# Substitutions in a minibinder against a DUF3168 domain-containing protein

Target, a DUF3168 domain-containing protein: MDPQQEIFTELRARLLRLFPNSVYDGALPDASTPYPFLYLGESTADDDANKSAVFGEVTQSVHVWMADVKKRGTLSSMMLDVKKVARAINRTKNFQWQVSGIHQTILPDKTTKTPLLHGVVEMTFSFS

Starting minibinder: DEKEDLTPRDAMRAAFRLRSLTKAYMKKNGASDFEAAYAYLQEKTREELYELAIRERAEEEAAQ

Here is the predicted structure of the unmutated complex.
């Protein structure tokens, strides 16, 4: 089983339990998608293909969009929940997991007429 | 007469484009502060990003 797919599927399932009907991936969300929502974005996988072990890391981004810039605290709480969910993933069907790094930022978005907040949580998962 | 708001789809597309532009800018210029570079580029490109998002929406609608 592909470790990149296993961690993606587990993360998505757990996020959907916390944020029902608000988690998207793959294609861009529909034009009518309500705020706030989460989007599972870029993922990269790096593994060591030598004979010593099959282990590596998967980096997965989660984006959180908020329509009200006054709700920075709410956005921060949602991003904290994402991090807590990620840190709770210790095992999938074929792999053991540990979060080895998280980088987060909150980006004001003024391209829109009504400014938005865009939270980004980039998580690195080590597997063995 | 005022600019319409971007849909969530258009806004996300524009934001991802800006992220990509910011990373390229930082690599070219040796910058290390993503948030500062992102804010700078957003101010410089805001109108272009909006106009591109509206055009891309129209192209998608025509292709349905």
């Amino acid at each position: 089983m592909d470790p990149q797919q296993e961690i993606f599927t587990e993360l998505r399932a757990r996020l959907l339990r916390l944020f029902p009907n608000s988690v998207y991936d793959g294609a861009l969300p529909d034009a009518s998608t309500p705020y706030p929502f989460l989007y599972l974005g870029e993922s990269t996988a790096d593994d060591d293909a030598n004979k010593s072990a099959v282990f590596g890391e998967v980096t997965q981004s989660v984006h959180v969009w908020m329509a009200d810039v006054k709700k920075r605290g709410t956005l921060s709480s949602m991003m904290l929940d994402v991090k807590k969910v990620a840190r709770a993933i210790n095992r999938t069907k074929n792999f053991q997991w540990q979060v080895s790094g998280i980088h987060q930022t909150i980006l004001p978005d003024k391209t829109t007429k009504t400014p938005l907040l865009h939270g980004v949580v980039e998580m690195t998962f080590s597997f063995s | 007469d005022e600019k319409e708001d971007l849909t969530p789809r258009d806004a996300m597309r524009a934001a991802f484009r800006l992220r990509s532009l910011t990373k390229a800018y930082m690599k070219k210029n040796g910058a290390s502060d993503f948030e500062a570079a992102y804010a700078y580029l957003q101010e410089k490109t805001r109108e272009e990003l909006y106009e591109l998002a509206i055009r891309e929406r129209a192209e998608e609608e025509a292709a349905q």

All structures and changes in binding described here were computed, and none was checked by experiment.

## Trial 1: P8→W

Binder P8, in the first helix, lay against target T33, Y35 and F37. With tryptophan there, the design was predicted to perform far worse than the starting sequence. No reliable bound arrangement emerged. A site that fitted proline's compact ring probably had no room for an indole.

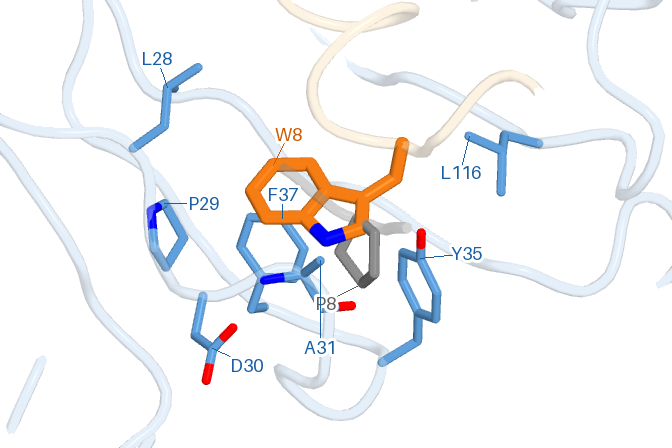
P8→W near target Y35 and F37, with the old side chain gray, the new one orange and target residues blue. Throughout, dashed lines are the polar contacts of just the one model drawn; the description keeps to bonds found in a majority of the models.

## Trial 2: D5→K

D5, in the binder's N-terminal loop, rested on target K113 and hydrogen-bonded to T114 and to the backbone of both residues. Lysine gave much poorer predicted binding, and the binder could not be placed with confidence. Its side chain cannot accept hydrogen bonds as a carboxylate does, and its charge may also have been unwelcome beside K113.

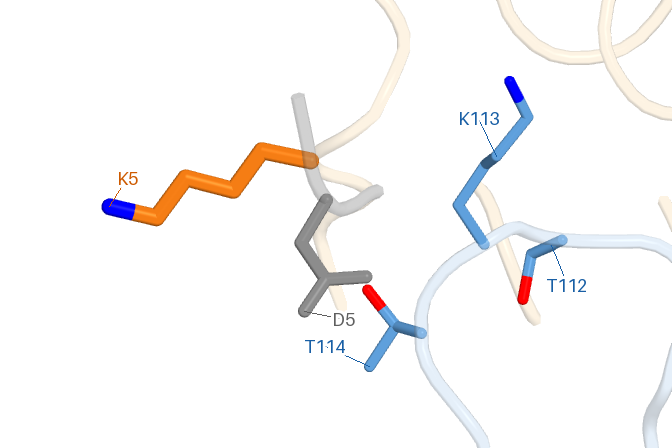
D5→K with target T112, K113 and T114.

## Trial 3: Y38→H

Y38, in the binder's second helix, leaned on target L107. With histidine, computed affinity improved, and Y38→H was carried forward. The new ring still met L107, while binder R46 lost touch with target T111. A smaller ring may have fitted more comfortably, but the contacts offered no clear explanation.

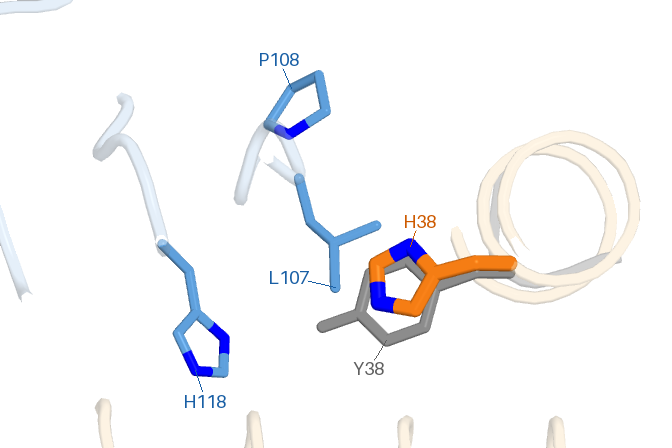
Y38→H with target L107, P108 and H118.

## Trial 4: M12→V and A36→E

M12, in the binder's first helix, sat among target L28, P29, F37, Y39 and W65. A36, in the second, had no lasting contact with the target. Predicted binding held roughly level with the pair, and neither was adopted. Valine kept all of methionine's partners except Y39, and E36 found none. A shorter hydrophobic side chain seemed able to cover most of this patch.

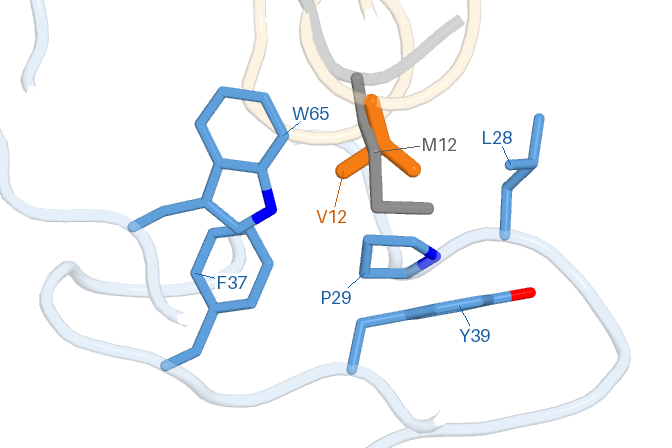
M12→V with target L28, P29, F37, Y39 and W65.

## Trial 5: M12→V and R19→M

The same substitution at the hydrophobic patch was paired with one at binder R19, farther along the first helix, which touched target H63 and formed salt bridges with E42 and E122. Judged against the best design so far, the pair conferred better predicted binding, and both were kept.

V12 again lost only Y39. M19 gave up the salt bridges and lay against H63 and V120, while binder P8 gained target A31 and binder F16 gained W65. Nonpolar packing may have been worth more than exposed ion pairs. The contrast with trial 4 pointed toward M19, although neither substitution was tested alone.

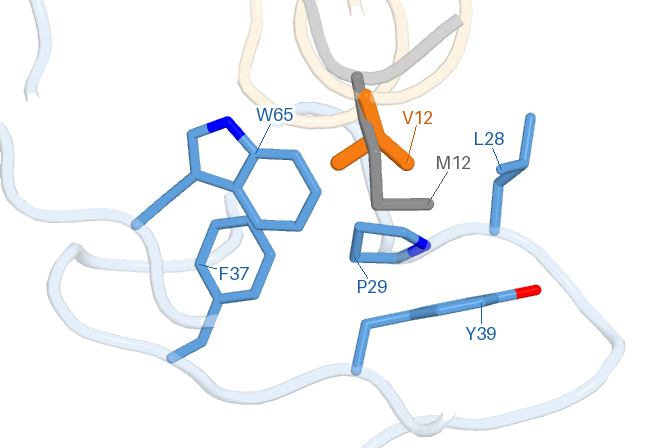
M12→V with target L28, P29, F37, Y39 and W65.

## Trial 6: R9→P and E35→Q

Binder R9, in the first helix, lay on target L28 and hydrogen-bonded to the backbone of L28 and P29. Binder E35, in the second, touched and hydrogen-bonded to target T105. This form was predicted to perform far worse than the best design so far.

P9 lay along the target loop from L28 to A31 but made no hydrogen bonds. Q35 kept the bond to T105 and added one to the I106 backbone. That made proline the likelier cause, though the two effects were not separated.

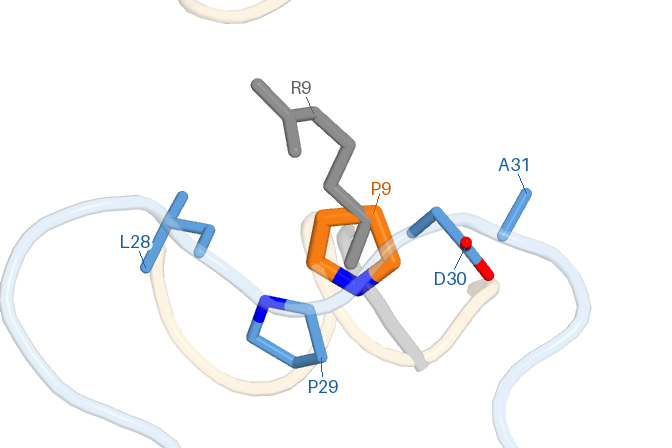
R9→P with target L28, P29, D30 and A31.

## Trial 7: R9→E

Here binder R9, with its hydrogen bonds to the target's L28 and P29 backbone, was replaced alone. The result was much poorer predicted binding. Glutamate still touched L28 but, like proline, could not donate hydrogen bonds to backbone carbonyls. That shared loss suggested that arginine helped anchor the binder to this loop. A new bond from binder R46 to the target K110 backbone evidently did not compensate.

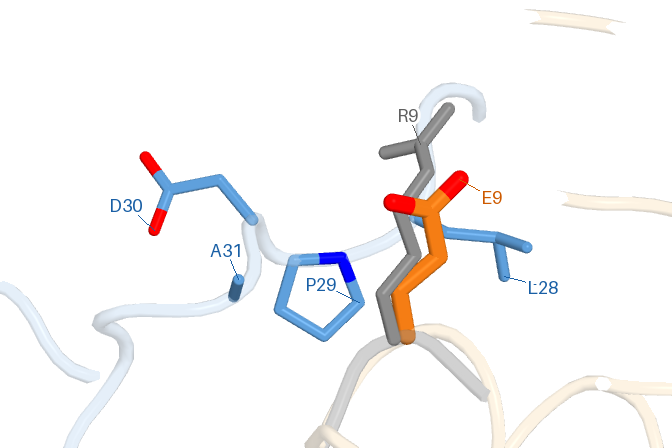
R9→E with target L28, P29, D30 and A31.

## Trial 8: L6→D and A15→G

L6, in the binder's N-terminal loop, rested on target T111 and T112, and A15, in the first helix, on W65. Computed affinity declined from that of the best design so far.

D6 touched T112 and T114 and hydrogen-bonded to T114 and, through the backbone, to target Y35. Meanwhile binder D5 lost its bonds to K113 and T114, and G15 only grazed target W65 and D109. Either the rearranged loop or the missing methyl group could have contributed.

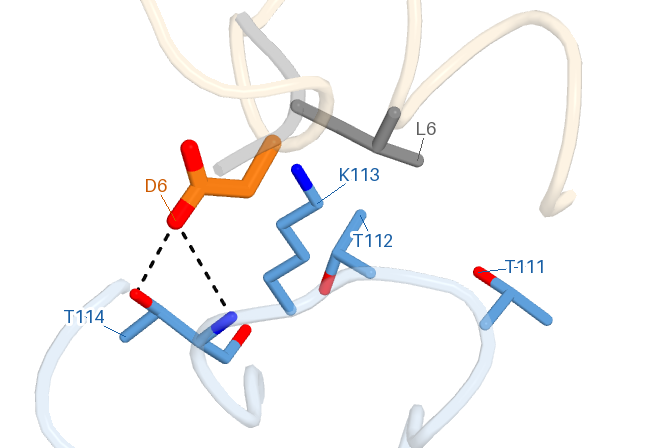
L6→D with target T111, T112, K113 and T114.

## Trial 9: E43→I and Y50→K

Both positions lay in the binder's second helix, where E43 just brushed target K110 and Y50 just brushed T111. Predicted binding worsened sharply. I43 made no lasting contact, whereas K50 settled against T111, and the contacts did not account for so large a drop. Removing an acid and adding a base near the target's K110 and K113 may have been electrostatically unfavorable.

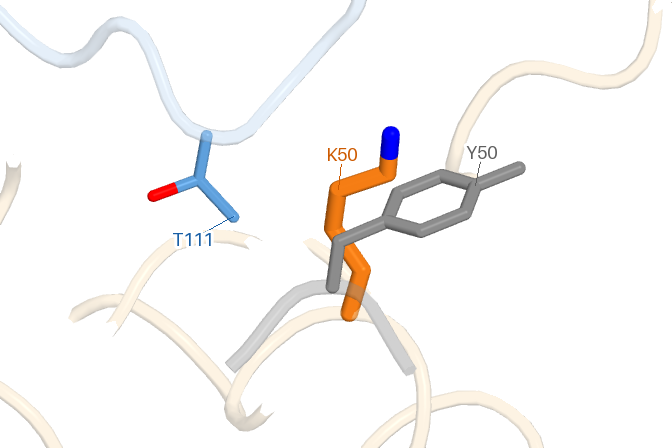
Y50→K with target T111.

## Trial 10: L6→D

This trial replaced binder L6, on target T111 and T112, while leaving A15 in place. Aspartate conferred greatly diminished binding in the prediction. D6 touched T112 and K113 and bonded to the T114 backbone, and binder D5 again lost its hydrogen bonds. The new aspartate appeared to disrupt its neighbor's hold on the loop. L6→D was thus enough to do harm, though why the drop was milder alongside A15→G remained unclear.

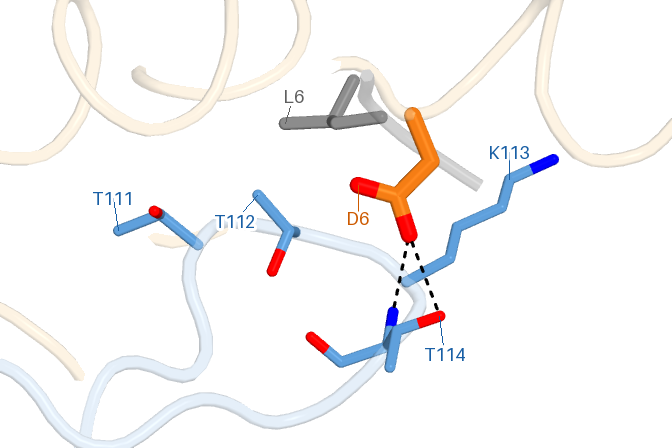
L6→D with target T111, T112, K113 and T114.

## Trial 11: L49→H

L49, in the binder's second helix, made only glancing contact with target T111. The histidine form was predicted to perform far worse than the best design so far. H49 touched T111 just as lightly, so the contacts gave no explanation. Leucine may have mattered to the binder's own helix or packing.

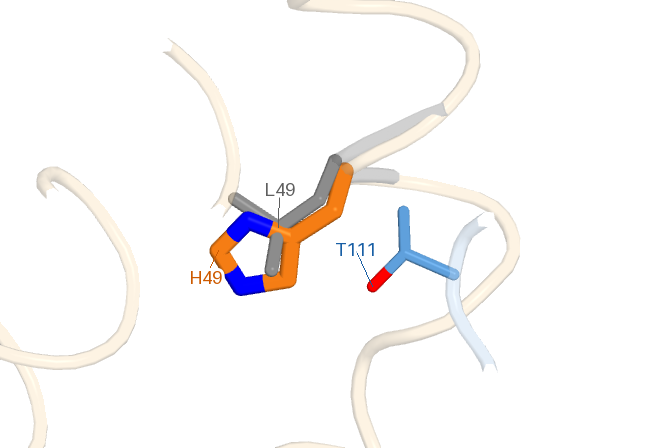
L49→H with target T111.

## Trial 12: K3→S and F16→S

K3, near the binder's N terminus, skimmed target K113, while F16, in the first helix, lay against Y39, H63 and W65. Together the serines gave poorer predicted binding. Neither kept a stable contact, and binder M19 lost H63, although binder V12 reached Y39. Removing the phenyl ring from this aromatic surface seemed the likelier cause.

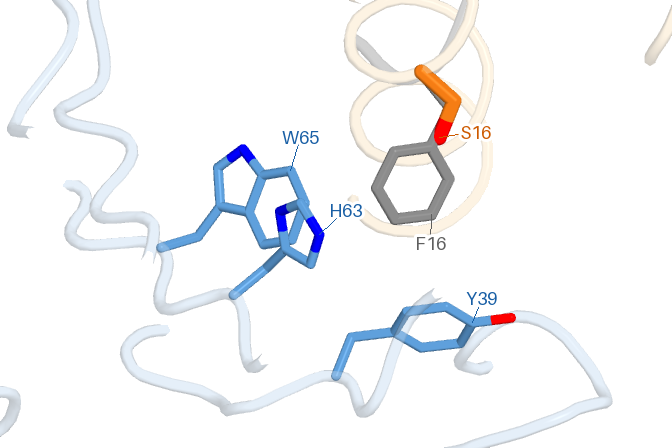
F16→S with target Y39, H63 and W65.

## Trial 13: K3→R

Binder K3, at the fringe of the interface by target K113, became another long, basic residue. Computed affinity stayed about level, and lysine was retained. R3 likewise only skimmed K113. Binder D5 stopped packing against that residue but kept its hydrogen bonds, which may explain why so little changed.

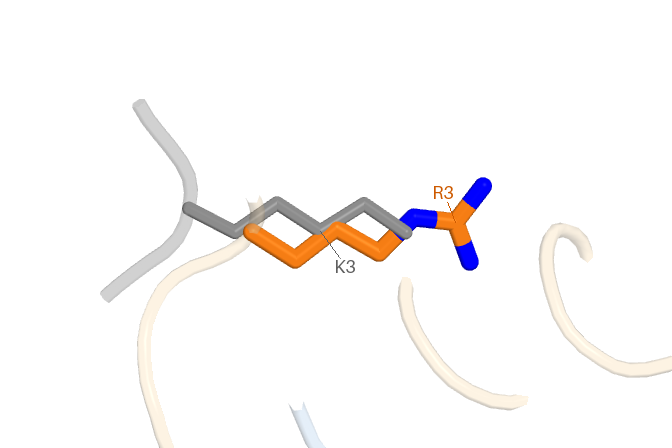
K3→R, with no target residue near enough to be drawn.

## Trial 14: F16→R

Binder F16, on target Y39, H63 and W65, was now replaced alone. Predicted binding worsened. R16 made only faint contact with target L28 and Y39, and binder M19 again lost H63. Neither a small polar residue nor a long charged one had reproduced the ring's packing, suggesting that this surface needed a broad nonpolar partner.

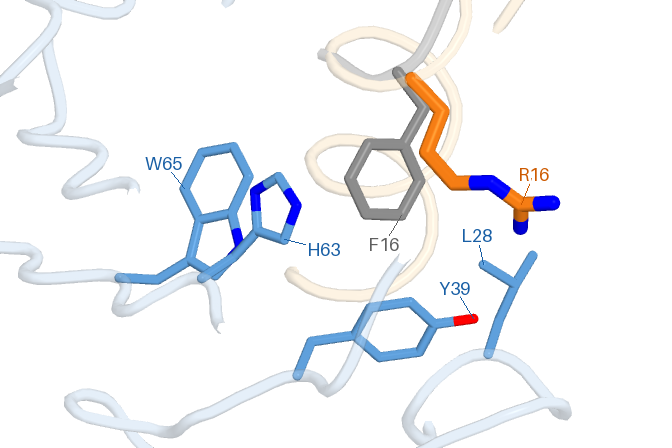
F16→R with target L28, Y39, H63 and W65.

## Trial 15: P8→Y

By this point binder P8 nestled against target A31 as well as T33, Y35 and F37. Judged against the best design so far, tyrosine conferred much weaker predicted binding. As with tryptophan, no dependable model of the complex emerged, consistent with a site too tight for an aromatic side chain.

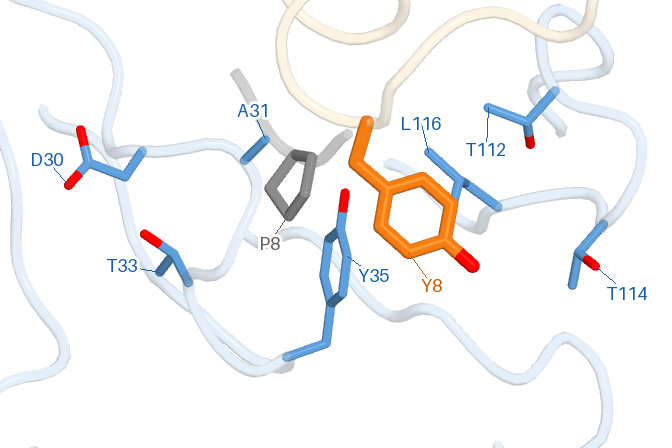
P8→Y with target residues including A31, T33, Y35 and L116.

## Trial 16: Y50→F

Binder Y50, in the second helix, had only a light contact with target T111. The phenylalanine form was predicted to outperform the best design so far and was carried forward. F50 lay against both T111 and K113, and binder D5 gained target T112. Without its hydroxyl, the ring could probably settle closer to the threonine methyl and the lysine's hydrocarbon stem.

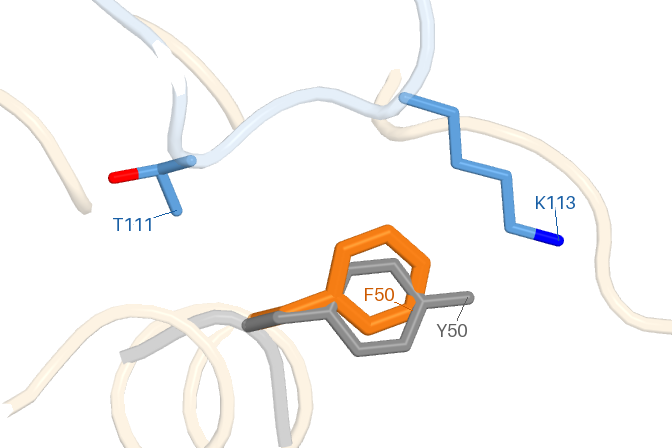
Y50→F with target T111 and K113.

## Trial 17: P8→L and E35→I

Binder P8 occupied its niche among target A31, T33, Y35 and F37, and binder E35 hydrogen-bonded to T105. The double substitution gave much poorer predicted binding, with no trustworthy placement of the binder. The earlier results at position 8 suggested that leucine, too, was a poor fit, but isoleucine's inability to hydrogen-bond to T105 could also have contributed.

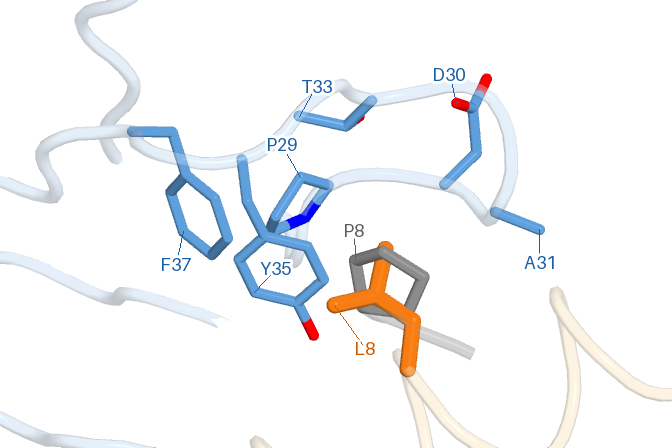
P8→L with target residues including A31, T33, Y35 and F37.

## Trial 18: T7→M

Binder T7, just before the first helix, touched target A31. With methionine, computed affinity declined. M7 still met A31, but binder R9 lost its bonds to the L28 and P29 backbone, and F50 lost T111, while binder E43 gained a salt bridge to target K110. Threonine often caps the start of a helix, so replacing it may have shifted the helix and R9 with it.

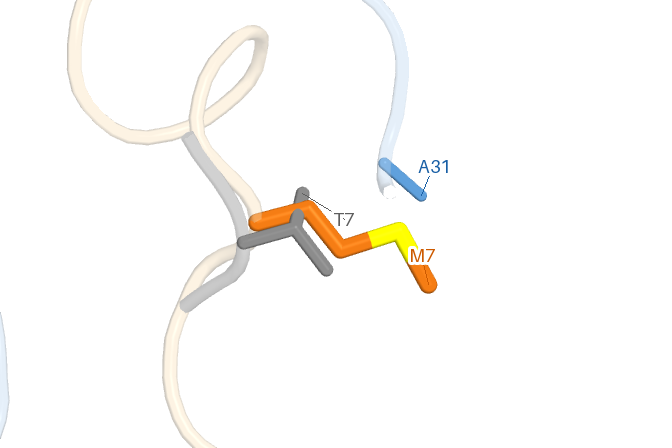
T7→M with target A31.

## Trial 19: K23→T and Q42→D

K23, in the binder's first helix, only brushed target E42. Binder Q42, in the second, lay on target D109 and K110 and hydrogen-bonded to the backbone of P108 and K110. Predicted binding held about steady, and neither substitution was kept.

T23 had no lasting contact. D42 kept the packing and the K110 bond, but lost the P108 bond and brought a like charge close to D109, while binder R9 lost its bond to P29. The surviving contacts may have sufficed, or the substitutions may have offset each other.

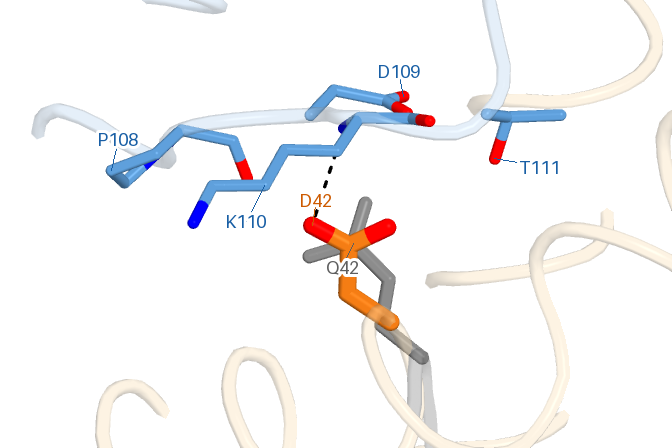
Q42→D with target P108, D109, K110 and T111.

## The final design

The best design overall came from trial 16 and carried M12→V, R19→M, Y38→H and Y50→F. It was predicted to bind far better than the starting sequence, with a confidently modelled interface.

Final sequence: DEKEDLTPRDAVRAAFRLMSLTKAYMKKNGASDFEAAHAYLQEKTREELFELAIRERAEEEAAQ

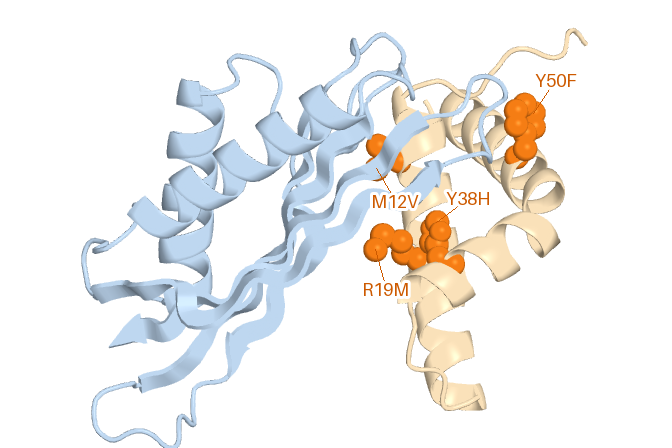
The final complex, with the target pale blue, the binder pale orange and side chains that differ from the start as orange spheres.

## What this target wants from a binder

Along the binder's first helix, the predictions favored closely fitted nonpolar side chains: P8 against target Y35 and F37, V12 among L28, P29, F37 and W65, and F16 across Y39, H63 and W65. Methionine at 19, beside target H63, was favored together with V12.

They also favored hydrogen bonds to the target's loop backbones, from binder D5 to K113 and T114 and from R9 to L28 and P29. The native neighbors L6 and T7 appeared to keep those anchors in place.

On the second helix, the models preferred histidine to tyrosine at 38, against target L107, and phenylalanine at 50, against T111 and K113. Binder E35 and Q42 supplied further hydrogen bonds, though their individual worth was not established.

The predictions argued against larger residues at 8, charge reversal at 5 or 9, aspartate at 6, methionine at 7 and polar replacements at 16. They also disfavored L49→H and the pairing of E43→I with Y50→K, so even positions with little target contact were not necessarily free to change.